User: My target is methylated-DNA--protein-cysteine methyltransferase: MTKFTEDVLEIIKMIPSGKVMTYGQIAALANNPRGARQVSRILHSMSGKHNLPWHRVINSKGTISLTGEPGYIQAEMLSGEGIDVINKKIDLKKHLYKFD

My starting antibody Fv, numbered sequentially along each chain: VH: EVQLLESGGGLVQPGGSLRLSCAASGFTIKDSYISWVRQAPGKGLEWVSSILTFSGNIYYADSVKGRFTISRDNSKNTLYLQMNSLRAEDTAVYYCARAGPSKGKTNEVFYVWGQGTTVTVSS VL: QAVLTQPASLSASPGASASLTCTLRSGINVGGQAIYWYQQKPGSPPQYLLRYLSDSNKQQGSGVPSRFSGSKDASANAGILLISGLQSEDEADYYCMIMHDNLFVFGGGTKLTVL

Expert: All structures and binding effects here are computed predictions that only experiments could confirm.

User: Should I expect heavy L52→I to leave binding intact, or change it?

Expert: Change it, much for the better, according to the prediction. In CDR-H2, leucine rests against target W54 and I73, while isoleucine meets W54 and M77. Nearby, heavy F54 picks up target I73 and heavy S55 hydrogen-bonds to target W54, though heavy N57 loses its bond to target S47. The earlier branch in isoleucine may seat the loop better on this hydrophobic patch. This candidate becomes the parent.

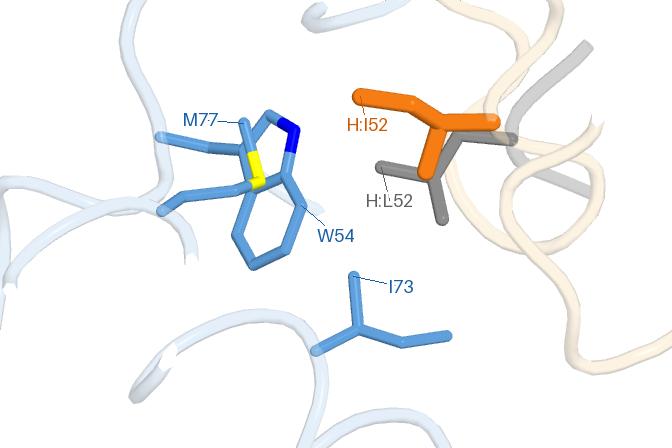
Heavy L52→I, with the old side chain gray, the new one orange, and target W54, I73 and M77 blue. Each close-up shows one of several predicted models, with close polar atoms joined by dashes; only those that persist from model to model count as bonds in the text.

User: I'm worried light G32→K might wreck binding. Should I be?

Expert: No, it is predicted to enhance it. Both residues only graze target E81 and G82 from CDR-L1, so the contacts don't explain the gain. The substitution carries forward.

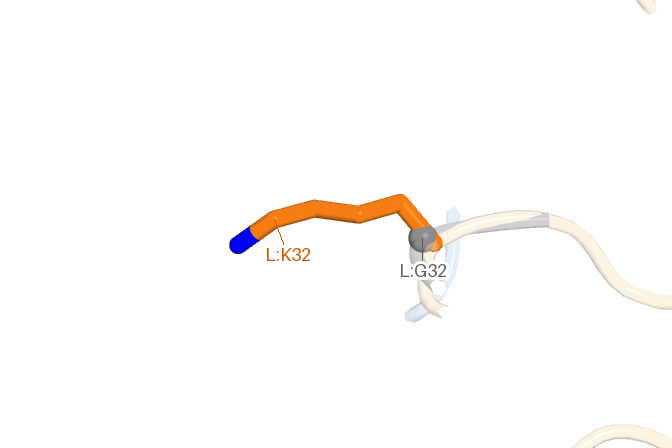
Light G32→K, with no target residue close enough to draw.

User: Imagine the parent with heavy S55→M and light Q33→K. How would its affinity compare?

Expert: Its predicted affinity is higher. Methionine gives up serine's hydrogen bond to target W54, keeps the backbone bond to target G48, and spreads across target L43, H44, S47 and W54. Light 33 hardly reaches target G80 either way. Heavy N57 also regains its bond to target S47, and light K32 gains a backbone bond to target G82. Methionine's broader packing is a plausible cause, but neither substitution is tested alone. Both join the parent.

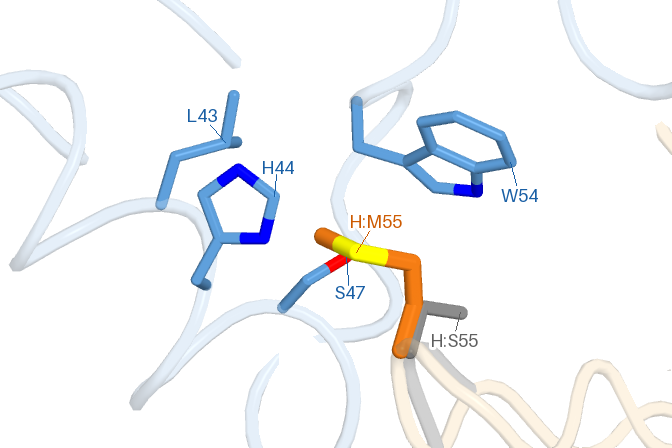
Heavy S55→M with target L43, H44, S47 and W54.

User: Should I expect heavy N107→K with light M99→N to change binding?

Expert: Predicted binding stays intact. Heavy 107 in CDR-H3 loses its hydrogen bond to target E76, and light 99 in CDR-L3 leaves E76 and only brushes target G80. The contacts don't show why these losses are tolerated. The parent stays.

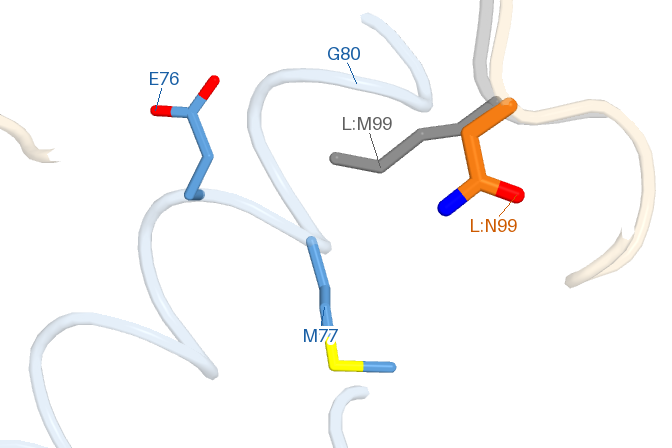
Light M99→N with target E76, M77 and G80.

User: Should I worry about light K32→S?

Expert: No, it seems to leave modelled binding alone, and the parent keeps lysine. Serine makes the same backbone hydrogen bond to target G82. The earlier gain may therefore owe more to replacing a flexible glycine than to adding a charge.

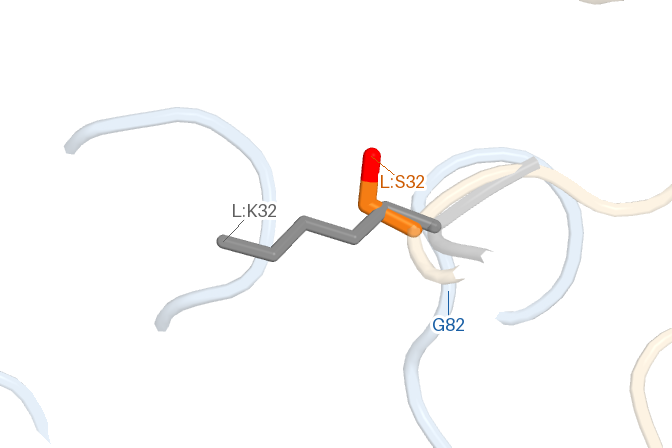
Light K32→S with target G82.

User: How would a candidate differing only by heavy T106→V compare?

Expert: Its computed affinity is comparable, so it isn't adopted. Both similarly shaped residues lie against target Y72 from CDR-H3, suggesting that threonine's hydroxyl is dispensable.

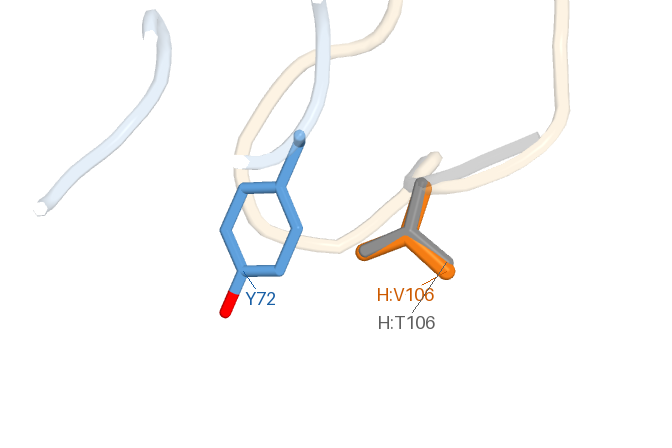
Heavy T106→V with target Y72.

User: Does heavy I58→T leave binding intact, or change it?

Expert: It changes predicted binding for the worse, so isoleucine stays. Either residue at this CDR-H2 position bonds to target N51 through its backbone, which leaves the drop unexplained.

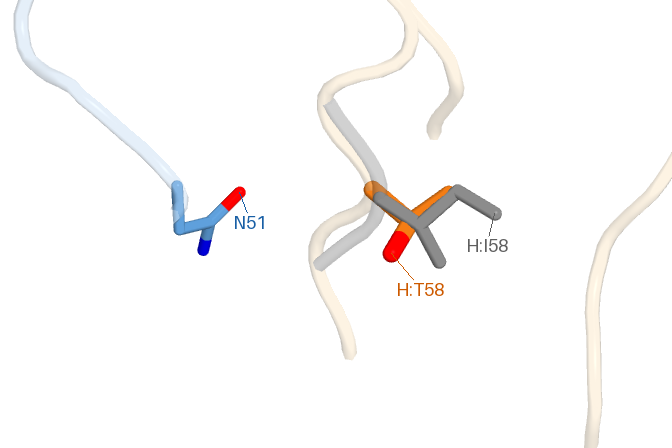
Heavy I58→T with target N51.

User: I'm worried heavy R98→K might hurt. Should I be?

Expert: No, binding is expected to hold. Lysine preserves the salt bridge from the base of CDR-H3 to target E69, as suits an exchange of positive residues. With no clear gain, the parent keeps arginine.

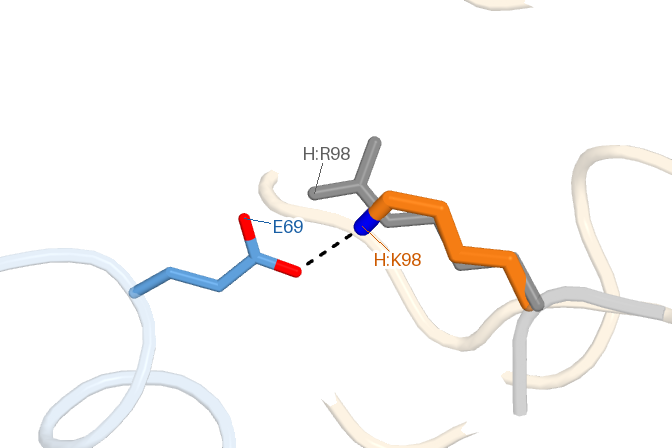
Heavy R98→K with target E69.

User: Picture the parent with light L53→G. Where does its affinity fall?

Expert: Roughly level with the parent's, in the prediction. Glycine removes this CDR-L2 residue's contact with target G82, and the hydrogen bonds from light K32 to target G82 and light N57 to target D84 also go. New packing by light Y36 on target G80 and light R51 on target S79 may compensate. The parent is unchanged.

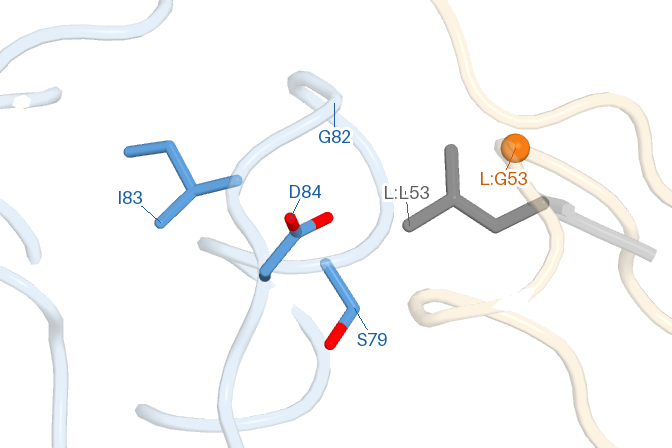
Light L53→G with target S79, G82, I83 and D84.

User: Should I expect heavy F54→V to alter binding?

Expert: Yes, it is predicted to weaken it. The CDR-H2 phenylalanine spans target W54, P70 and I73, whereas valine reaches only P70. Being hydrophobic is apparently not enough without the size to cover this patch. Phenylalanine stays.

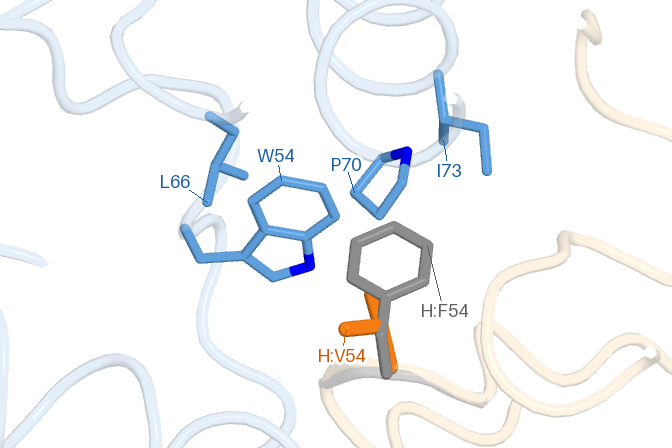
Heavy F54→V with target W54, L66, P70 and I73.

User: Is heavy S102→K with light Y36→N cause for concern?

Expert: Yes, binding is predicted to worsen. Heavy 102 in CDR-H3 loses touch with target E69. In CDR-L1, tyrosine both leans on and hydrogen-bonds to target E76, and the shorter asparagine does neither. Heavy-chain contacts with target L43, S47 and Y72 also suffer. Either substitution could be responsible, and neither is kept.

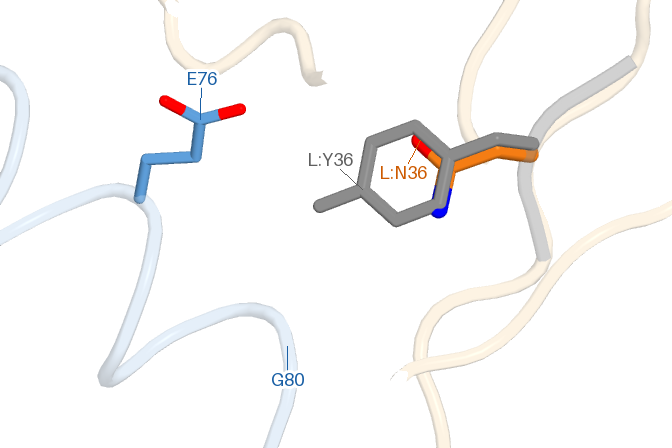
Light Y36→N with target E76 and G80.

User: Imagine a candidate with heavy P101→G and heavy T106→P. How does it compare?

Expert: Expected affinity is roughly unchanged. Heavy P101 nestles against target Y72, I73 and E76, while glycine only skims the surface. Proline at heavy 106 maintains threonine's contact with target Y72. This stretch of CDR-H3 seems tolerant, although the two effects could cancel. The parent stands.

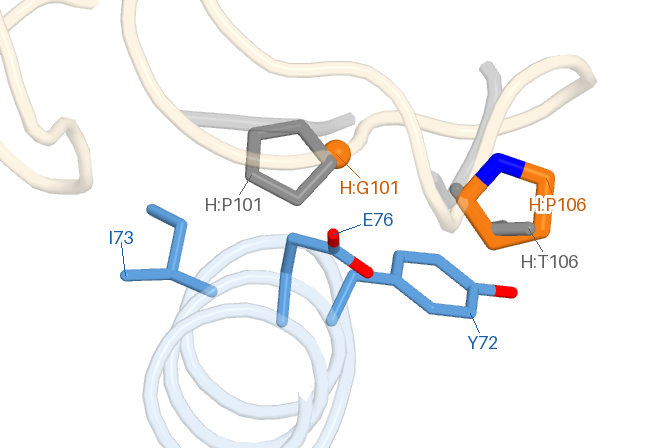
Heavy P101→G and heavy T106→P with target Y72, I73 and E76.

User: Would heavy R98→N with light S54→R preserve binding, or shift it?

Expert: Preserve it, as modelled. Heavy 98 loses its salt bridge to target E69, while light 54 in CDR-L2 goes from scarcely meeting target D84 to forming a salt bridge with it. One bridge may offset the other, or neither may matter much. The pair isn't carried forward.

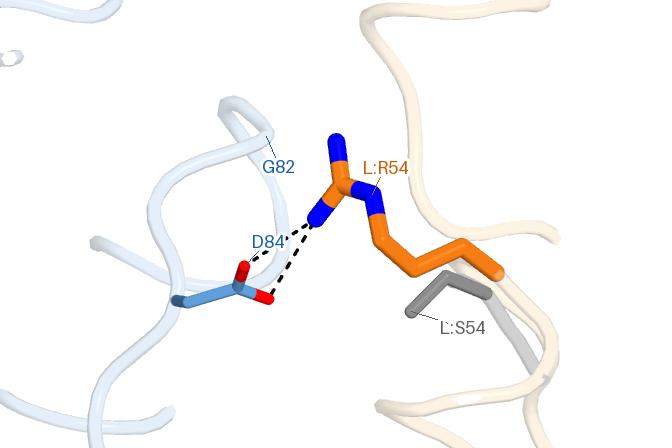
Light S54→R with target G82 and D84.

User: Might heavy M55→R wreck binding?

Expert: No, computed binding is about the same. Arginine loses methionine's contact with target H44 but still lies along target L43, S47 and W54 and keeps the backbone bond to target G48. Its long aliphatic stem probably stands in for methionine, which the parent retains.

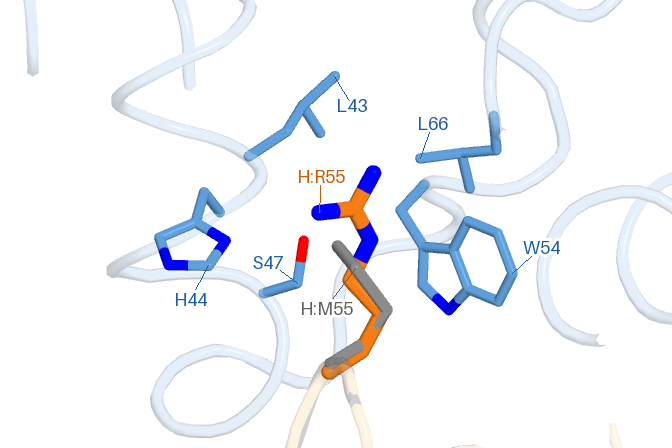
Heavy M55→R with target L43, H44, S47, W54 and L66.

User: Suppose a candidate carries heavy I58→K and heavy T106→V. How would its affinity compare?

Expert: It is predicted to be comparable, so the parent stays. Lysine keeps the backbone bond to target N51, and valine still meets target Y72. Since lysine is tolerated in this pair, threonine's penalty at heavy 58 is unlikely to reflect a strict need for a hydrophobic residue.

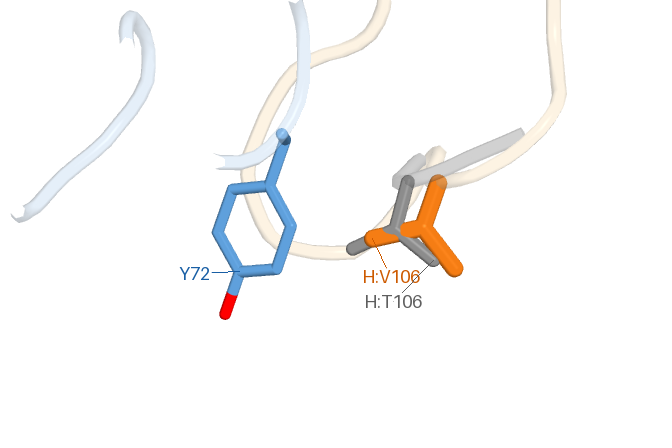
Heavy T106→V with target Y72.

User: Which candidate ranks best overall?

Expert: The one combining heavy L52→I, heavy S55→M, light G32→K and light Q33→K. It is predicted to bind far better than the start, with a confidently modelled interface.

Its sequence: VH: EVQLLESGGGLVQPGGSLRLSCAASGFTIKDSYISWVRQAPGKGLEWVSSIITFMGNIYYADSVKGRFTISRDNSKNTLYLQMNSLRAEDTAVYYCARAGPSKGKTNEVFYVWGQGTTVTVSS VL: QAVLTQPASLSASPGASASLTCTLRSGINVGKKAIYWYQQKPGSPPQYLLRYLSDSNKQQGSGVPSRFSGSKDASANAGILLISGLQSEDEADYYCMIMHDNLFVFGGGTKLTVL

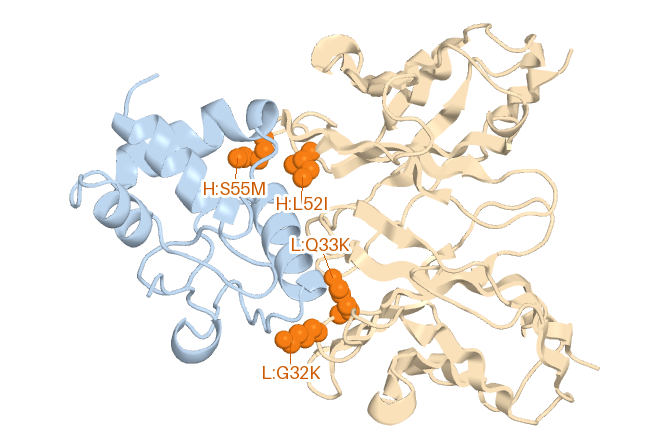
The whole final complex, with the target pale blue, the binder pale orange, and side chains that differ from the start as orange spheres.

User: What does this target want from a binder?

Expert: The predictions favor close hydrophobic packing by CDR-H2 around target W54. That means isoleucine at heavy 52 reaching target M77, a large ring at heavy 54 covering target P70 and I73, and probably a long side chain such as methionine or arginine at heavy 55. At light 32, lysine is preferred to glycine, and serine does about as well as lysine.

On the acidic side, the best model holds target E76 with a hydrogen bond from light Y36 and a salt bridge from light R51, and pairs target E69 with heavy R98, where lysine also serves. Heavy 106 accepts several compact side chains against target Y72.

The predictions argue against shrinking heavy 54 to valine, placing threonine at heavy 58, or combining heavy S102→K with light Y36→N.